Mutating a minibinder against a DksA C4-type domain-containing protein

The target was a DksA C4-type domain-containing protein, or one domain of it: MIHMRDKRAIIIKKPNLQRVRNSLRVIFYQAARSERKKFYNAWRSFLFSSDGTRRDISEFSPDELKEFRAFQSKEENLGSIIRRSILMCVSCGRGDQDMVYNKSYDAWYCTECYDLHHRHAKKRVRNQSQAHEDTTMDELSESFL

The binder began as this 65-residue helical design: SLERLFELFLKLMELYEEIKDDPEKLKEFDRRANKAFDELEKEPPNLEKAMEIMEKQIKEMEEKQ

Let's look at the site. The binder's first helix lay across a hydrophobic patch that included target Leu24, Phe28, Ile81 and Tyr101, while its second helix reached target Arg19 and Ile27. All structures were predicted and all changes in binding computed, with nothing measured. Each design was built on, and compared with, the best so far, which I'll call the template.

We begin with F6Q. Binder Phe6 rested against target Leu24, Phe28, Arg84 and Tyr101. The design ranked worse. It could not be placed reliably, but a polar amide was presumably a poor substitute for a ring in these oily surroundings.

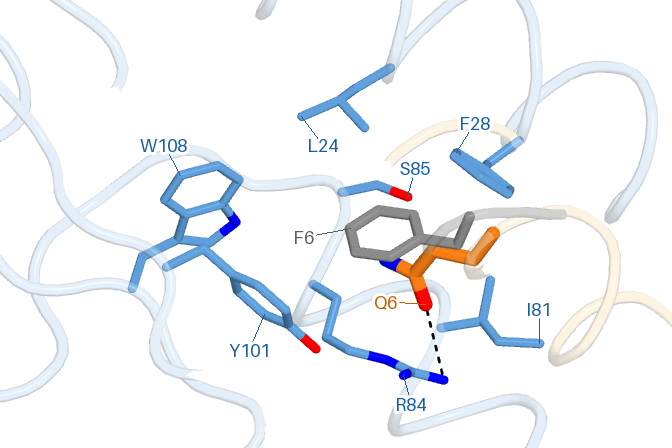
F6Q, with the old side chain gray, the new one orange, and target residues including Leu24, Phe28 and Tyr101 blue. In every panel, a dashed line is a polar contact in that particular model; the text counts only contacts that most of the models share.

Next came Y16D with Q65V. Binder Tyr16 touched target Asn16 and hydrogen-bonded to Arg19, while binder Gln65 had no lasting contact. Predicted binding was essentially unchanged, and the template stayed. Asp16 formed a salt bridge with target Arg19, perhaps trading one polar interaction for another, and Val65 found no steady partner.

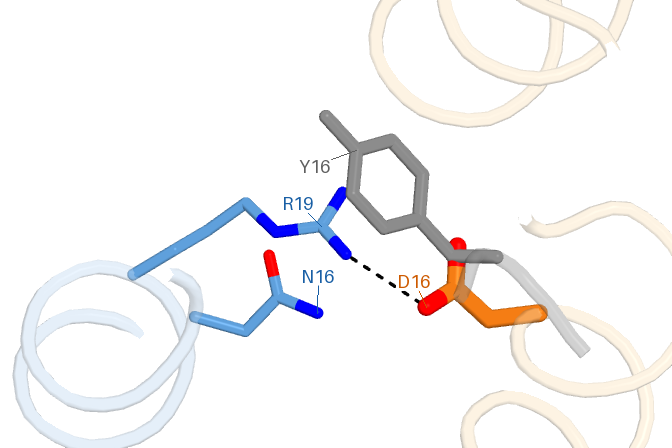
Y16D beside target Asn16 and Arg19.

F6T put a small, branched side chain where the ring had met target Leu24 and Tyr101. This came out behind in the prediction. Its pose was uncertain; threonine was probably too short and polar to fill the space.

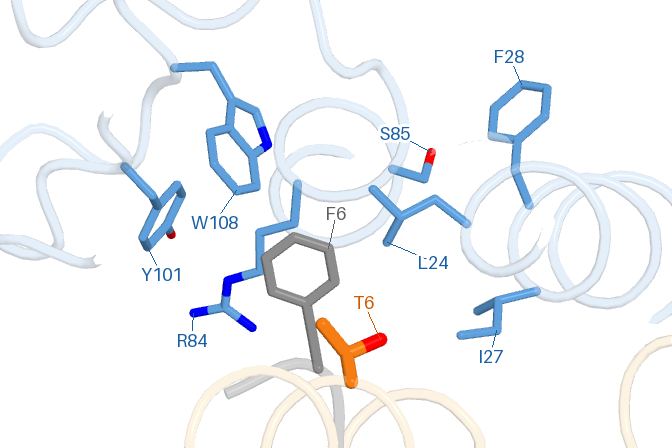
F6T with target Leu24, Ile27, Phe28 and Tyr101.

F6D placed an acid at the same spot, next to target Arg84. It was predicted to diminish binding. No dependable pose emerged, and any attraction to the arginine apparently failed to repay the loss of hydrophobic packing.

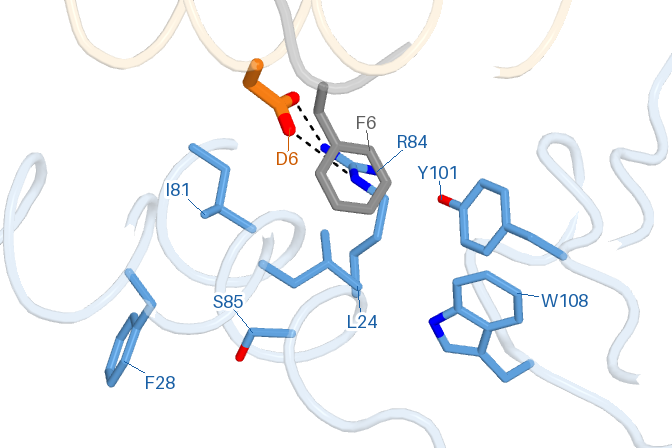
F6D near target Leu24, Arg84 and Tyr101.

Another design paired F9L with A33T. Binder Phe9 sat against target Ser23, Leu24 and Phe28, and Ala33, in the binder's second helix, had no steady contact. Predicted binding was far stronger, and this became the template. Leu9 met target Val20, Ser23 and Leu24, while Thr33 remained unengaged. The binder shifted, bringing its Leu2 onto target Ile27 and Gln30 and its Phe6 onto Ile27, while giving up packing against target Ala32, Phe28 and Arg19. The smaller leucine may have let the helix settle better, though this design alone could not separate the mutations.

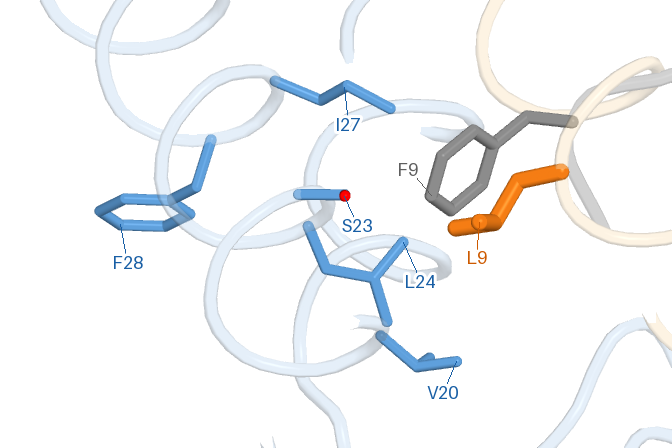
F9L among target Val20, Ser23, Leu24 and Phe28.

Then came F6H with N34D. Binder Phe6 now touched target Leu24, Ile27, Ile81, Arg84, Tyr101 and Trp108, and binder Asn34 hydrogen-bonded to target Arg19. The pair ranked worse. His6 hydrogen-bonded to the backbone of target Arg84 but lost Leu24 and Trp108, and Asp34 formed a salt bridge with target Arg19. The new polar contacts seemingly did not cover the lost packing, although either mutation could have been responsible.

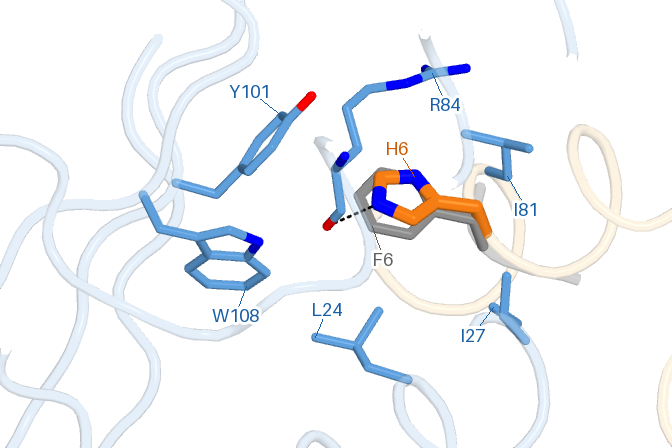
F6H with target Leu24, Arg84, Tyr101 and Trp108.

Q57N shortened a residue in the binder's third helix that had no stable contact with the target. It was predicted to be advantageous and joined the template. Asn57 had no such contact either, so the interface did not explain the gain.

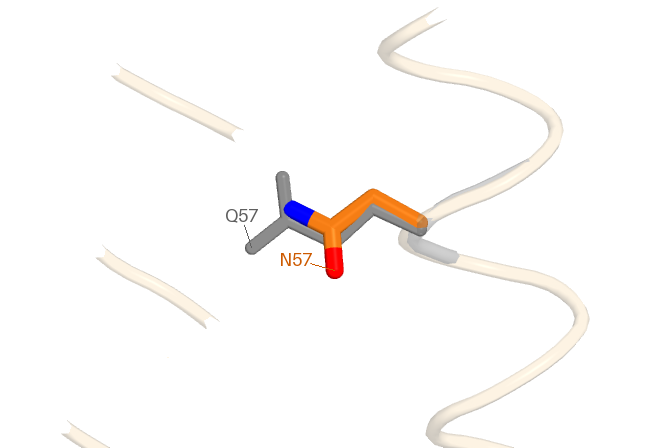
Q57N, with no target residue near enough to draw.

F6I kept position 6 hydrophobic but removed the ring lying against target Tyr101 and Trp108. The design fell far behind in the prediction, without a trustworthy pose. Evidently hydrophobicity was not enough, and phenylalanine's flat shape and reach probably mattered too.

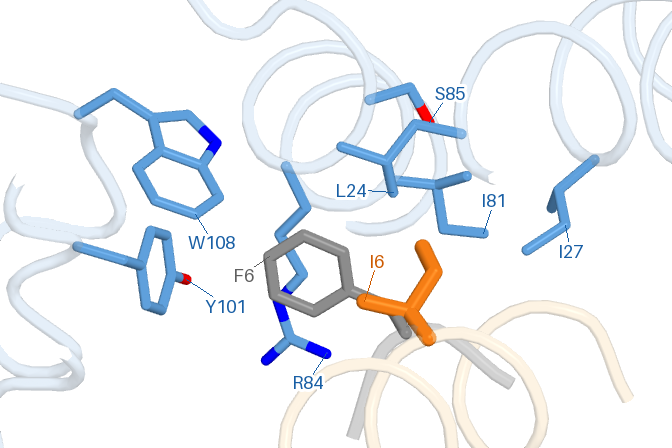
F6I amid target Leu24, Ile27, Tyr101 and Trp108.

P45S changed a binder loop, where Pro45 leaned on target Val26. Predicted binding was much weaker. The variant's placement was unreliable, but proline may have both stiffened the loop and supplied a nonpolar surface that serine lacked.

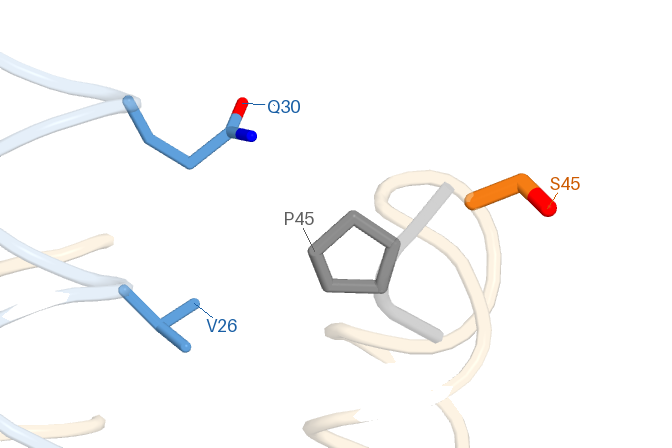
P45S laid onto the earlier design's pose, near target Val26 and Gln30.

L5E introduced a charge in the first helix, where binder Leu5 touched target Ile27. It was predicted to be very damaging. The binder took a different pose, with Glu5 against target Ile27 and Phe28. Such nonpolar neighbors likely offered a carboxylate little in return for shedding water.

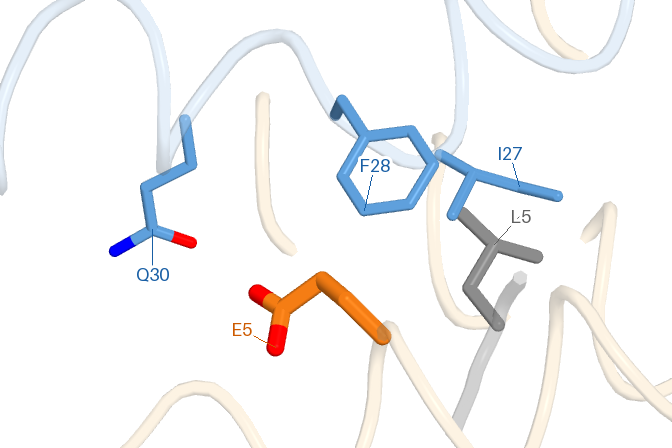
L5E beside target Ile27, Phe28 and Gln30.

With L47R we move to the third helix, where binder Leu47 only grazed target Val26 and Gln30. This ranked far worse and gave no reliable pose. Those light contacts hardly explained the loss; perhaps the leucine also supported the binder's own fold.

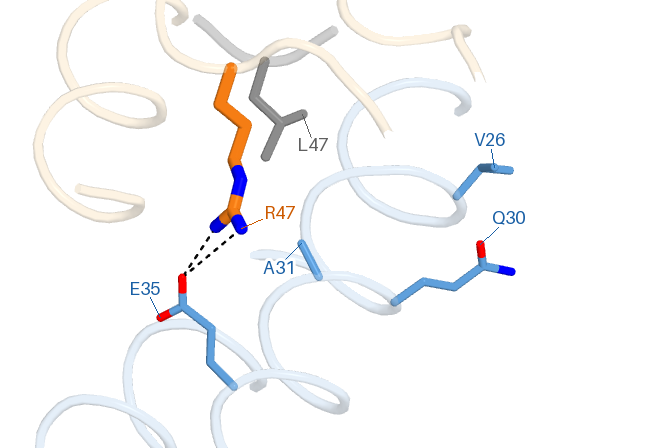
L47R near target Val26, Gln30, Ala31 and Glu35.

L2K and F37N came together. Binder Leu2 lay against target Ile27, Gln30 and Ala31, and binder Phe37 against target Arg19. The combination was predicted to diminish binding sharply. In a shifted pose, Lys2 met target Phe28 and Ala31, while Asn37 kept Arg19 and hydrogen-bonded to the target backbone at Asn16 and Val20. Binder Leu5 and Phe6 both left target Ile27, and Phe6 also left Leu24. That disturbed packing was a plausible cause, but neither mutation could be singled out.

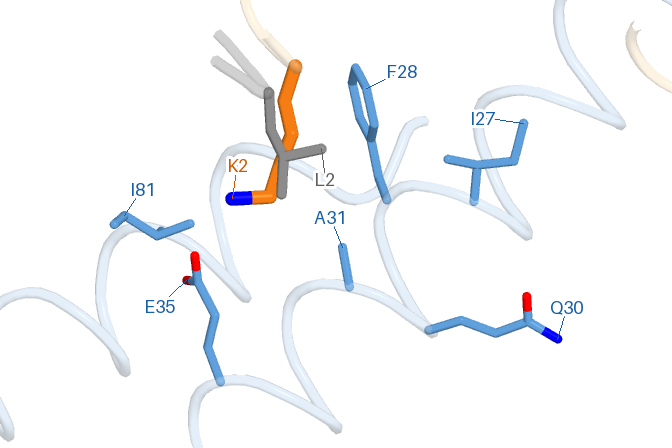
L2K with target Ile27, Phe28, Gln30 and Ala31.

E17R reversed the charge of binder Glu17, which just brushed target Ile11. Predicted binding became far weaker. Arg17 found no steady partner, and binder Leu2, Phe6 and Leu9 lost target Ile27, Ile81 and Val20, respectively. The mutation may have unsettled the first helix, possibly through repulsion from this rather basic target.

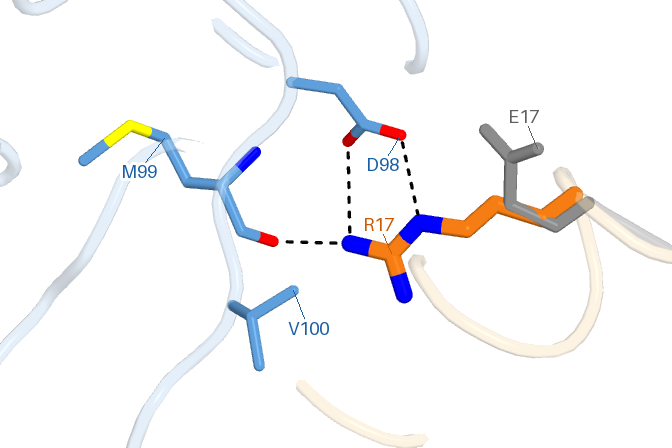
E17R, with the old binder laid onto the new pose, near target Asp98, Met99 and Val100.

Y16R put arginine one position earlier, where binder Tyr16 by now only skimmed target Pro15 and Asn16. It was predicted to boost binding and was carried forward. Arg16 itself merely grazed target Asn16. Elsewhere, binder Leu10 gained target Trp108, binder Glu41 gained packing and a hydrogen bond with target Asn22, and binder Met13 left Asn16. The benefit therefore seemed indirect.

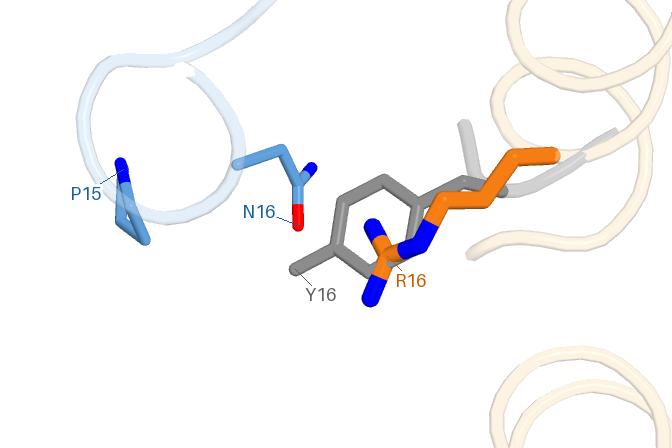
Y16R beside target Pro15 and Asn16.

E3D was combined with L47Y. Binder Glu3 lightly touched target Asn77, Ile81 and Arg84, as binder Leu47 did target Val26 and Gln30. The design ranked far worse. Yet Asp3 packed against target Ile81 and formed a salt bridge with Arg84, and Tyr47 rested on target Val26 and hydrogen-bonded to Gln30. Meanwhile, binder Phe6 lost target Ile81, and binder Glu41 stopped packing against target Arg19. Gains at the rim may have cost better contacts elsewhere, with each mutation's share unknown.

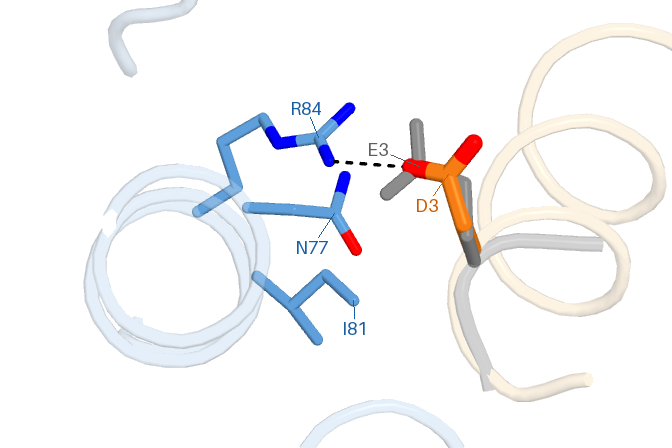
E3D near target Asn77, Ile81 and Arg84.

D38M replaced an acid in the binder's second helix that formed a salt bridge with target Arg19. The prediction put it far behind. Met38 made no lasting contact, and binder Glu41 lost its hold on target Asn22, suggesting that the bridge had helped position this helix.

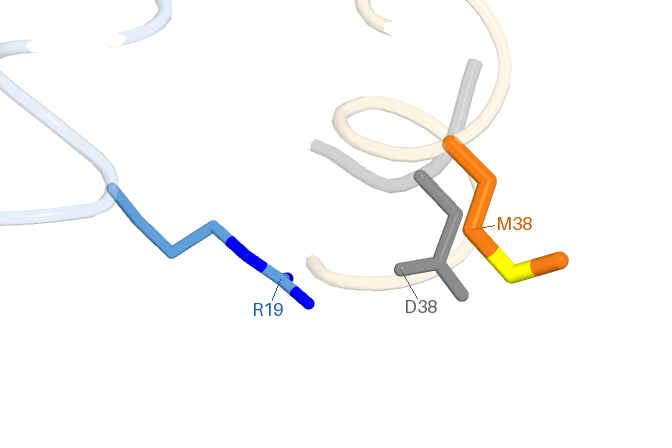
D38M beside target Arg19.

L9F restored the original phenylalanine where binder Leu9 touched target Ser23 and Leu24. It was predicted to be highly damaging. Phe9 reached target Val20 and Leu24, but binder Leu10, Met13 and Leu40 lost target Trp108, Val20 and Ser23, respectively. The ring probably crowded the interface. Because Thr33 stayed in place, this also pointed to leucine as a source of the earlier gain.

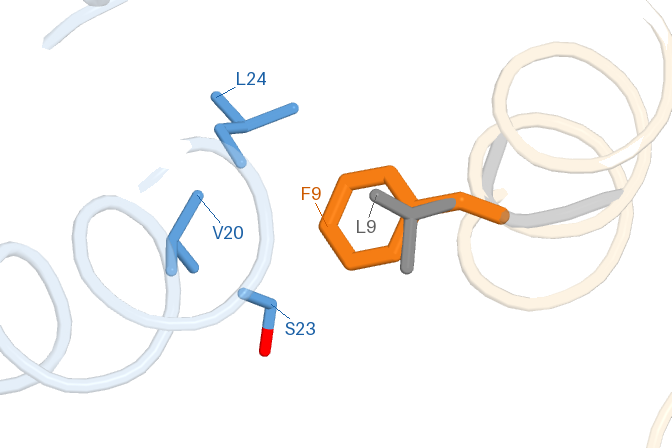
L9F, with the old binder laid onto the new pose, among target Val20, Ser23 and Leu24.

M13A trimmed binder Met13, which lay against target Ile12 and Val20. Predicted binding was much weaker. Ala13 only brushed target Ile10, Ile11 and Ile12, and binder Leu9 and Leu10 lost target Leu24 and Trp108, respectively. Methionine's length was probably needed to span the target's strand and helix.

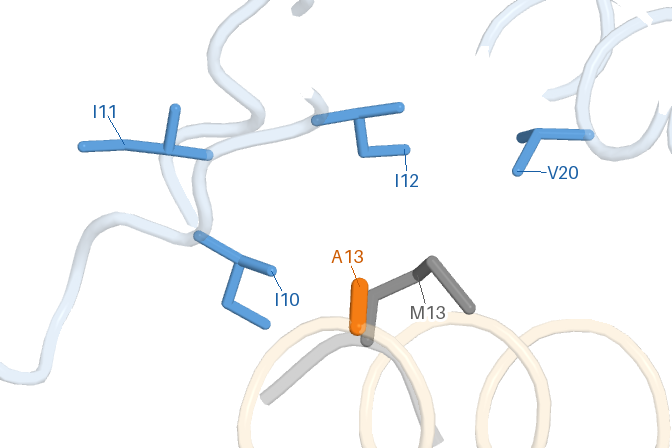
M13A with target Ile10, Ile11, Ile12 and Val20.

The best design carried F9L, Y16R, A33T and Q57N. It ranked far better than the start and had a confidently predicted interface: SLERLFELLLKLMELREEIKDDPEKLKEFDRRTNKAFDELEKEPPNLEKAMEIMEKNIKEMEEKQ

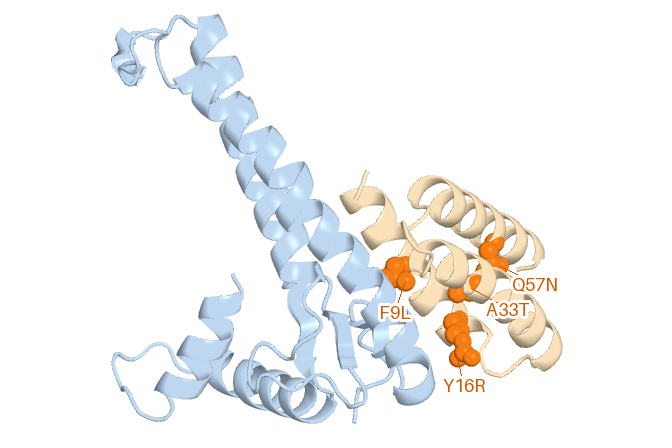
The final complex, with the target pale blue, the binder pale orange, and side chains that differ from the start as orange spheres.

So what did this target want? The predictions favored a closely fitted hydrophobic face on the binder's first helix. That meant phenylalanine at 6, against target Leu24, Ile27, Ile81, Arg84 and Tyr101; leucine rather than phenylalanine at 9; a nonpolar residue at 5; and a long one like methionine at 13. Binder Leu2 and Leu10 completed the face, with Glu14 pairing with target Lys103.

On the second helix, they favored an acid at 38 for target Arg19, which binder Asn34, Phe37 and Glu41 also contacted. Beyond it, they preferred keeping binder Pro45 and Leu47. Binder Arg16 and Asn57 ranked better for reasons their own contacts did not reveal. The predictions argued against polar or smaller replacements for binder Phe6, an acid at 5, arginine at 17 or 47, and new polar contacts bought at the expense of the central packing.